Reading nanobody edits against TonB

The target is a TonB C-terminal domain-containing protein: MVKPPYPPMSKRLQEAGTAIVQLLIDERGAIESAHVVRSSGYRRLDDAARDAVLASTCTPHIVDGTVKRATAAVPFTFGFTN

The starting nanobody, numbered sequentially along its chain, is: QVQLQESGGGLVQPGGSLRLSCAASGSLGYSIDMGWYRQTPGNQRELVATIDYFGRTDYADSLKGRFTISRENAENTVYLQMNSLKPEDTAIYYCKYLELDPSFQFREYWGQGTQVTVSS

Predicted starting complex, target first:
Amino acid sequence: MVKPPYPPMSKRLQEAGTAIVQLLIDERGAIESAHVVRSSGYRRLDDAARDAVLASTCTPHIVDGTVKRATAAVPFTFGFTN
Amino acid sequence: QVQLQESGGGLVQPGGSLRLSCAASGSLGYSIDMGWYRQTPGNQRELVATIDYFGRTDYADSLKGRFTISRENAENTVYLQMNSLKPEDTAIYYCKYLELDPSFQFREYWGQGTQVTVSS
Repeated sequence: MVKPPYPPMSKRLQEAGTAIVQLLIDERGAIESAHVVRSSGYRRLDDAARDAVLASTCTPHIVDGTVKRATAAVPFTFGFTN
Repeated sequence: QVQLQESGGGLVQPGGSLRLSCAASGSLGYSIDMGWYRQTPGNQRELVATIDYFGRTDYADSLKGRFTISRENAENTVYLQMNSLKPEDTAIYYCKYLELDPSFQFREYWGQGTQVTVSS
């Protein structure tokens, strides 16, 4: 998974929070879509989280020889103890 | 490693009710769905119900209206309310937990199974 970089302006402004990104994974393990479903409170952090998800890939989900689409929710926490 | 703790099975008379629960613990990834499957001797494990992180459910057609799946995300726990039980519902019921690990790989975990027996 691609980790979102902490945006430099967000560090300067001491912006912190957790964004939850909902993602749709297609049958090939590609990230078909990503949406912030719970904002961190800051658009810059939310955009960094969504962009990291879109740059990532998954392995295909195979159930009984059949590839499956999947939906997941992934939290991204931006803070100073990271 | 994820551990699944199932409970709520047992012996019940026809027409009775049971509530199964399954709690996931350990090094949890990003939950996708949780669900229940059941198996009778000599048969393949069959779907009973699934519920995704957002509460969307899927049920086996033959169980329509009698079983209700729900989940508590804060406790990583899935429940199956089984009403109007029939002898044909006798089976071992298995909890399934599907997640993405932090490396975005799918991980599938199964409980040990809990016996449900419906007989007079």

Every structure and change in binding described here comes from computation, and none has been measured.

What happens when the starting nanobody takes R56Y in CDR2, with S103I and F106V in CDR3?

Result: The mutant ranks lower, and the starting design remains the current lead. The binder's Arg56 and Ser103 have little contact to lose, but its Phe106 lies against the target's Ile25, Thr59, Pro60, His61 and Ala70. Valine probably cannot cover that surface, although the mutant has no reliable placement and the edits cannot be separated.

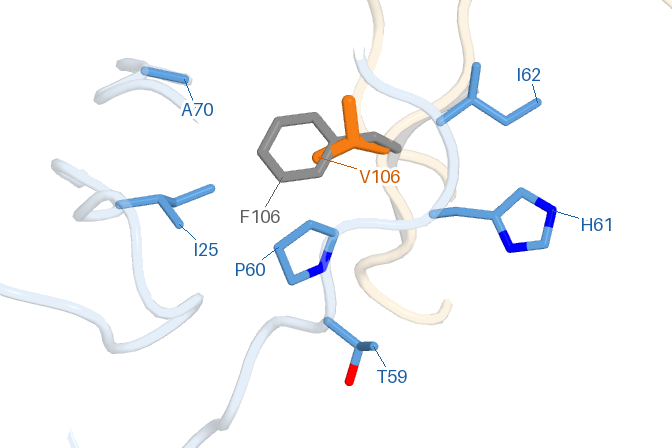
F106V beside target Ile25, Thr59, Pro60 and His61, with the old side chain in gray, the new one in orange and target residues in blue. Dashes in these pictures mark polar contacts in a single prediction; a bond that most other predictions lack is treated as absent in the text.

How does L100K, in CDR3, fare alone?

Result: Predicted affinity decreases sharply. The binder's Leu100 rests against target Ile25 and Cys58, and with lysine no convincing complex forms. A charge is probably costly in this nonpolar spot, where it would give up water without gaining a partner.

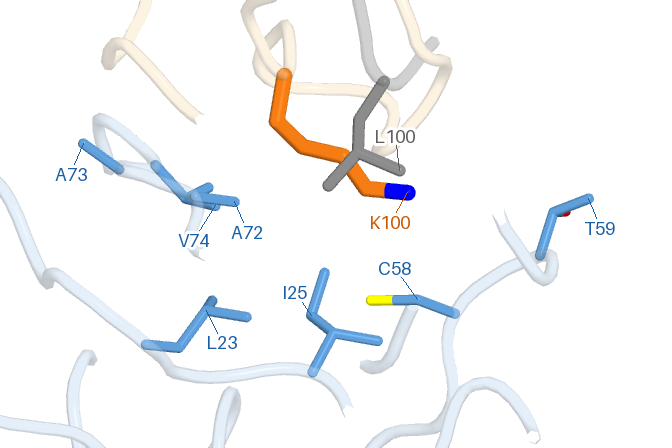
L100K near target Leu23, Ile25 and Cys58.

What about F54Y and R56S in CDR2, together with L100Y and S103R in CDR3?

Result: This mutant ranks far lower, and its binding mode is uncertain. The binder's Phe54 normally meets target Gln22, Thr71 and Ala73. Both it and Leu100 become larger and more polar, so either may fit poorly, but the other edits could contribute too.

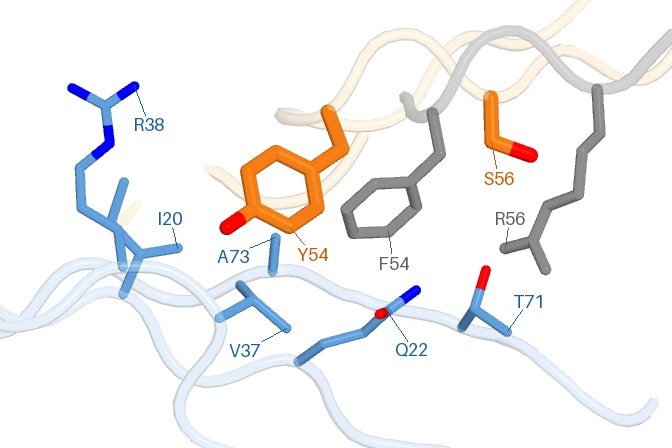
F54Y and R56S with target Gln22, Val37, Thr71 and Ala73.

Suppose the edits are R56S, L100M and Q105S. Which way does the prediction move?

Result: Predicted affinity decreases, again without a trustworthy complex. Methionine keeps binder position 100 nonpolar but replaces a branched side chain with a flexible one, while serine shortens the Gln105 that leans on target Thr59. Either could loosen the grip of CDR3.

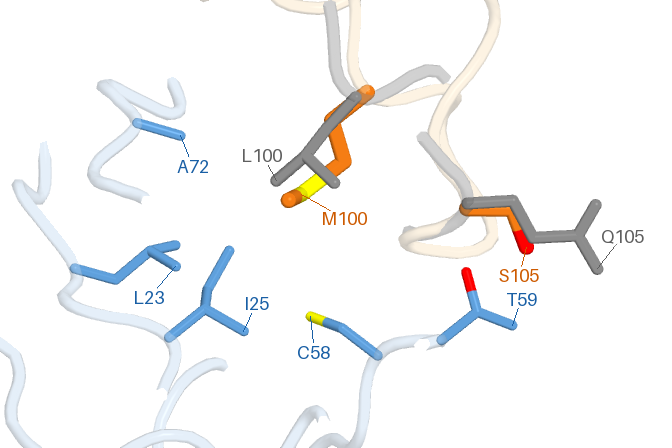
L100M and Q105S near target Ile25, Cys58 and Thr59.

What do F54L, P102L and F104W do together?

Result: The mutant ranks below the current lead and cannot be placed with confidence. The binder's Phe104 nestles among target Met1, Leu23, Ser56, Thr57, Cys58 and Val74, where tryptophan may be too bulky. Losing the ring of Phe54 or the stiffness of Pro102 could also matter.

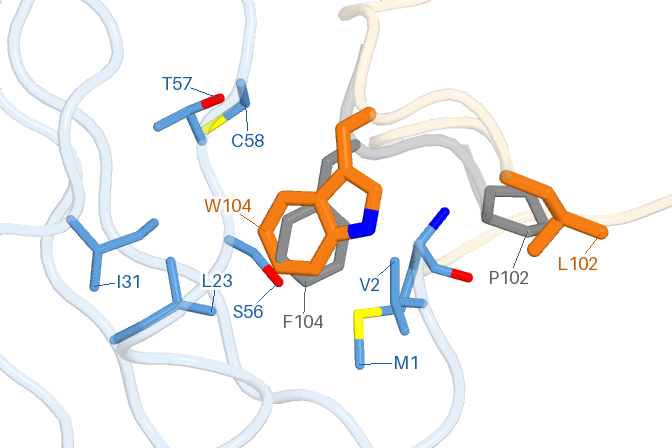
F104W and P102L with target Met1, Leu23, Ser56 and Cys58.

How does I32V in CDR1 fare alongside L98R and Q105S?

Result: Predicted affinity is essentially unchanged, so the edits are not kept. The binder's Ile32 sits against target Ala70, whereas valine only brushes Ala70 to Ala72. Arg98 gives up the leucine's contact with target His61 and grazes Arg69 and Ala70, and Ser105 hardly reaches Thr59. The binder's Asp52 gains contact with target Thr71, perhaps offsetting these losses.

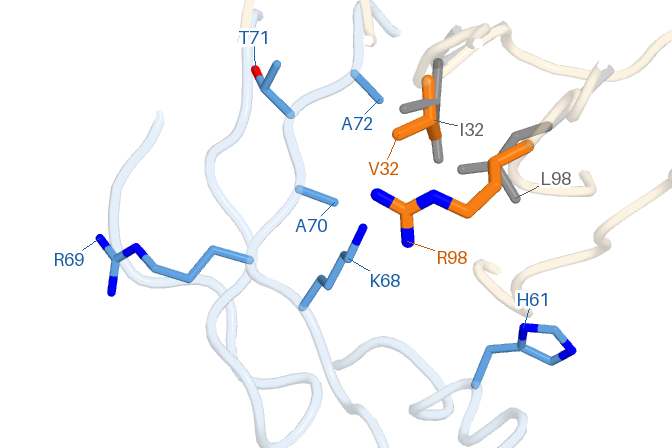
I32V and L98R near target His61, Arg69, Ala70 and Thr71.

What follows from Y30E, Y53G and L100D, one in each CDR?

Result: The ranking falls steeply, and no dependable complex emerges. The edits remove the binder side chains that cover target Val74 and Pro75 (Tyr30), Ala73 (Tyr53), and Ile25 and Cys58 (Leu100). Two of them bring negative charge to nonpolar surface, a likely penalty.

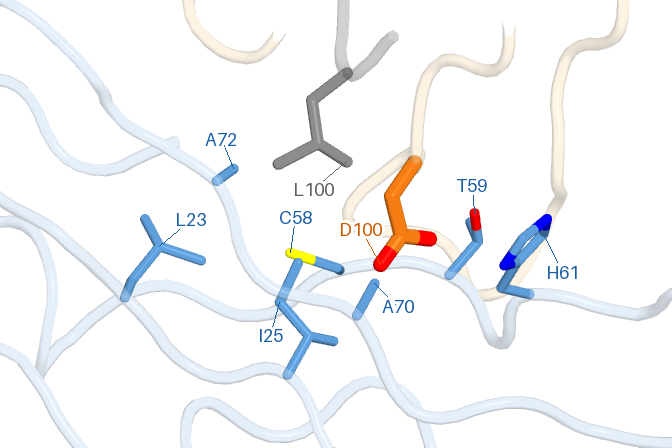
L100D, laid onto the earlier design's pose, near target Ile25 and Cys58.

And what does I32V do by itself?

Result: Predicted affinity increases, and this mutant becomes the current lead. The binder's Val32 again trades firm contact with target Ala70 for a light touch along Ala70 to Ala72, so the contacts do not explain the gain. A smaller side chain may let CDR1 settle more easily against that strand. The comparison also suggests that L98R and Q105S, as a pair, cancel this benefit in the earlier mutant.

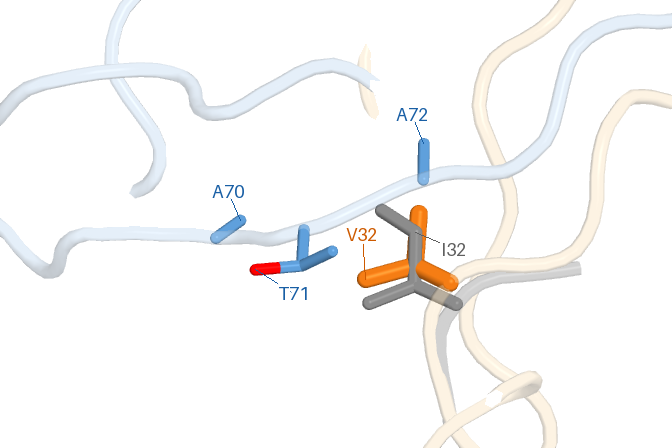
I32V beside target Ala70, Thr71 and Ala72.

With Val32 in place, what is the effect of F54Y?

Result: The mutant ranks far lower. In the current lead, the binder's Phe54 fits against target Gln22, Val37, Thr71, Ala72 and Ala73, and with tyrosine the placement becomes unreliable. The only addition is a hydroxyl, which may lack room or a hydrogen-bond partner in this particular arrangement.

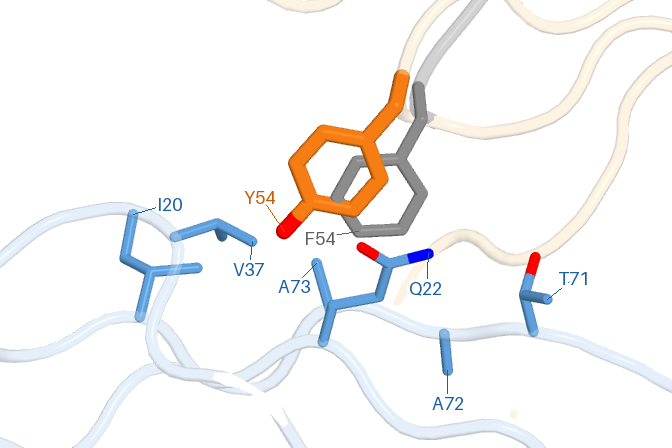
F54Y with target Gln22, Val37, Thr71 and Ala73.

Where do Y30G, L98R and S103T take the design?

Result: Predicted affinity increases greatly, and all three edits join Val32 in the current lead. The binder's Gly30 only skims target Ala73 to Pro75, where tyrosine pressed on Val74 and Pro75. Arg98 lies along target His61 and reaches Val63, while Thr103, like serine, scarcely meets Met1.

CDR3 also adjusts. Its Leu100 gains target Ala72, Pro102 forms a backbone hydrogen bond with target Val2, and Phe104 exchanges Met1 for Val2. Removing the tyrosine may allow this seating, though this mutant alone cannot apportion the credit.

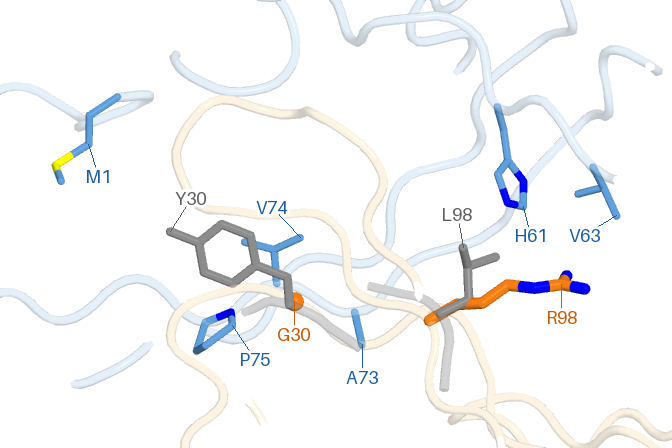
Y30G and L98R near target His61, Val63, Val74 and Pro75.

How does the current lead respond to F104L?

Result: It suffers a large decrease in predicted affinity. The binder's Leu104 keeps the backbone hydrogen bond to target Thr59 and the contacts with Val2 and Cys58, but loses those the ring makes with Leu23, Ile31, Ser56 and Thr57. With the loop held this way, leucine appears to underfill the pocket.

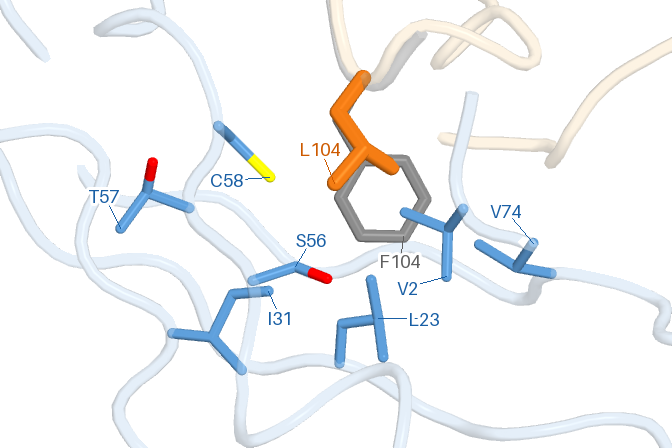
F104L among target Val2, Leu23, Ile31 and Cys58.

What comes of combining L28I, F54Y and P102G?

Result: The mutant ranks far below the current lead. The binder's Tyr54 retains target Gln22 and Thr71 but loses Val37 and Ala73. Gly102 keeps the backbone bond to target Val2 without the proline's contact with Met1, and Ile28 merely grazes target Pro75. Packing seems to be lost with little in return.

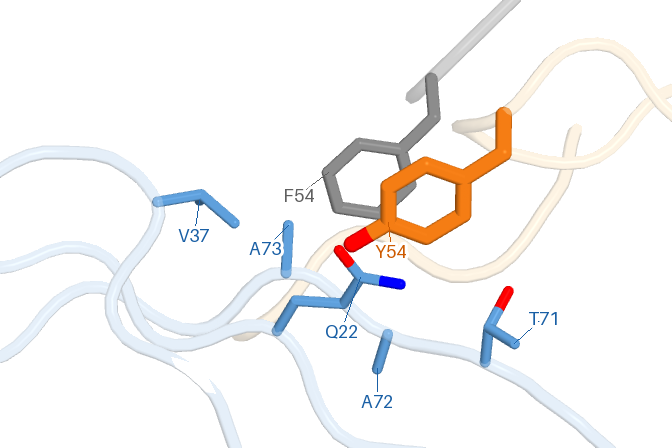
F54Y beside target Gln22, Val37, Thr71 and Ala73.

What if the edits are G29K, G30S, Y53R and L100I?

Result: Predicted affinity drops a long way, and the complex is no longer well defined. Two binder glycines near target Pro75 acquire side chains, arginine replaces the ring against target Ala73, and the branch point moves in the residue meeting Cys58 and Ala72. Crowding is plausible, but no single edit can be blamed.

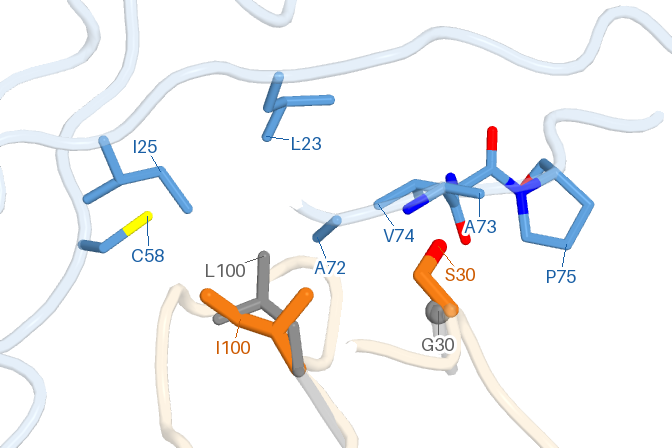
L100I and G30S, laid onto the earlier design's pose, near target Cys58, Ala72, Val74 and Pro75.

How do V32T, R56F and P102Y compare with the current lead?

Result: Together they rank lower. The binder's Tyr102 keeps the backbone bond to target Val2, reaches Val74 and Phe76, and hydrogen-bonds to the backbone of Pro75, while Thr32 settles against Ala72. However, Phe56 cannot make the arginine's hydrogen bond to target Thr71. The binder's Phe54 also loses target Ala73, and its Phe106 loses Thr59. New contacts in one place apparently fail to repay losses elsewhere.

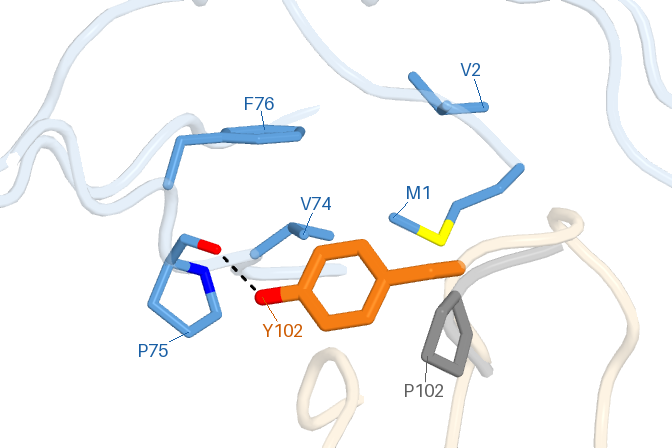
P102Y with target Val2, Val74, Pro75 and Phe76.

What does the combination of F54Y, T57P, P102G and F104L do?

Result: Predicted affinity increases, and all four edits enter the current lead. The binder's Tyr54 keeps only target Thr71, and Pro57 makes no lasting contact. Gly102 loses the backbone bond to target Val2, and Leu104 now sits against target Met1, Val53 and Cys58 without its bond to Thr59. The binder's Ser31 gives up a backbone bond with target Ala73, and Leu100 leaves Cys58 and Ala72.

In exchange, the binder's Val32 rests on target His61, Asp33 hydrogen-bonds to that histidine, and Tyr53 hydrogen-bonds to target Gln22. F54Y and F104L each rank far lower when tried alone, so the likely explanation is that the combination seats the nanobody differently, changing what each position needs.

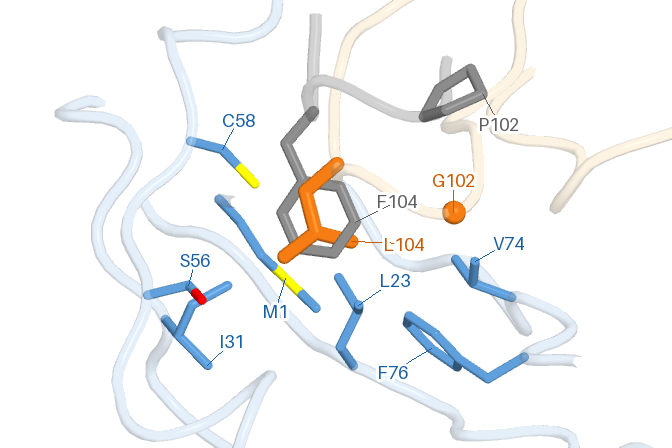
F104L and P102G near target Met1, Cys58, Val74 and Phe76.

What happens with Y54F, G102P, T103S and L104F, which restore those positions to their starting residues?

Result: The mutant ranks lower. Much of the earlier arrangement returns: the binder's Phe54 regains target Gln22, Val37 and Ala73, Phe104 refills its pocket, and the backbone bonds to target Val2, Thr59 and Ala73 reappear. Ser103 adds a bond to the backbone of target Met1. Yet Val32 and Asp33 lose target His61, and Tyr53 loses its bond to Gln22, suggesting that these interactions outweigh the broader packing. Pro57 is still present, so it is not enough to hold the newer arrangement.

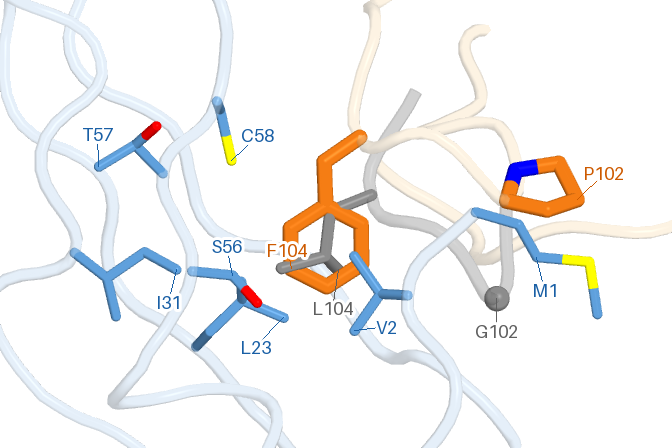
L104F and G102P among target Val2, Leu23, Ile31 and Cys58.

What does G30Y do to the current lead?

Result: Predicted affinity decreases sharply, with no reliable complex. The binder's Gly30 passes lightly over target Ala72 to Pro75, and a ring probably no longer fits there. This isolated edit supports glycine in the present arrangement, even though the starting design accommodates tyrosine.

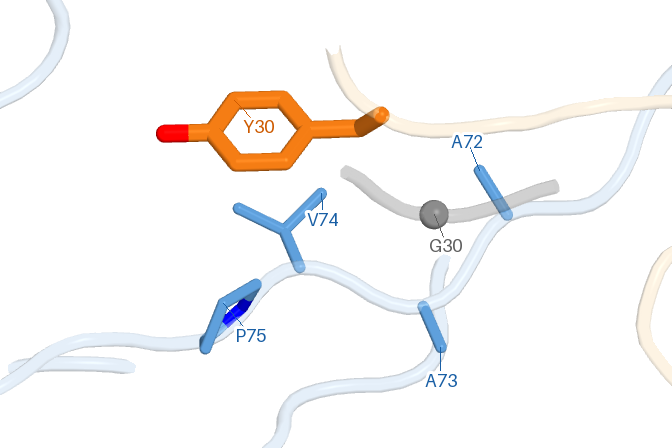
G30Y beside target Ala72, Ala73, Val74 and Pro75.

The best design overall carries Y30G, I32V, F54Y, T57P, L98R, P102G, S103T and F104L. It ranks far higher than the start and has a confidently predicted interface. Its sequence is: QVQLQESGGGLVQPGGSLRLSCAASGSLGGSVDMGWYRQTPGNQRELVATIDYYGRPDYADSLKGRFTISRENAENTVYLQMNSLKPEDTAIYYCKYRELDGTLQFREYWGQGTQVTVSS

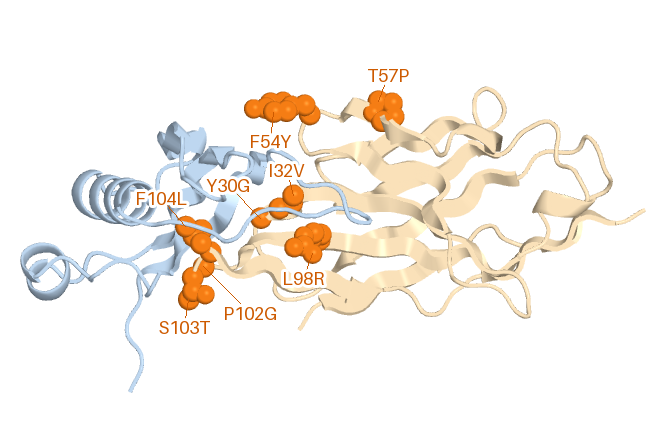
The whole final complex, with the target pale blue, the binder pale orange and the side chains that differ from the start as orange spheres.

So what does this target want from a binder? The predictions favor surrounding target His61, in an exposed loop, with hydrogen bonds from the binder's Asp33 and Arg98 and nonpolar contact from Val32 and Phe106. Along the target's strands, they favor Tyr53 bonding to Gln22 and covering Thr71 to Ala73, with Tyr54 against Thr71. Binder leucines supply hydrophobic contact, Leu100 at target Val74 and Leu104 at target Met1, Val53 and Cys58. The binder's Asp58 forms a salt bridge with target Lys68 and its framework Leu47 meets Asp64, though neither is tested by an edit.

The predictions also favor keeping CDR1 compact, with glycine at position 30 and valine at 32. They disfavor restoring the ring at 30 or putting charge at 100, where no mutant that replaces leucine ranks higher. Tyr54 and Leu104 are favored only as part of the set that includes Pro57 and Gly102, so they should be judged together. Adding contacts does not by itself raise predicted affinity against this target.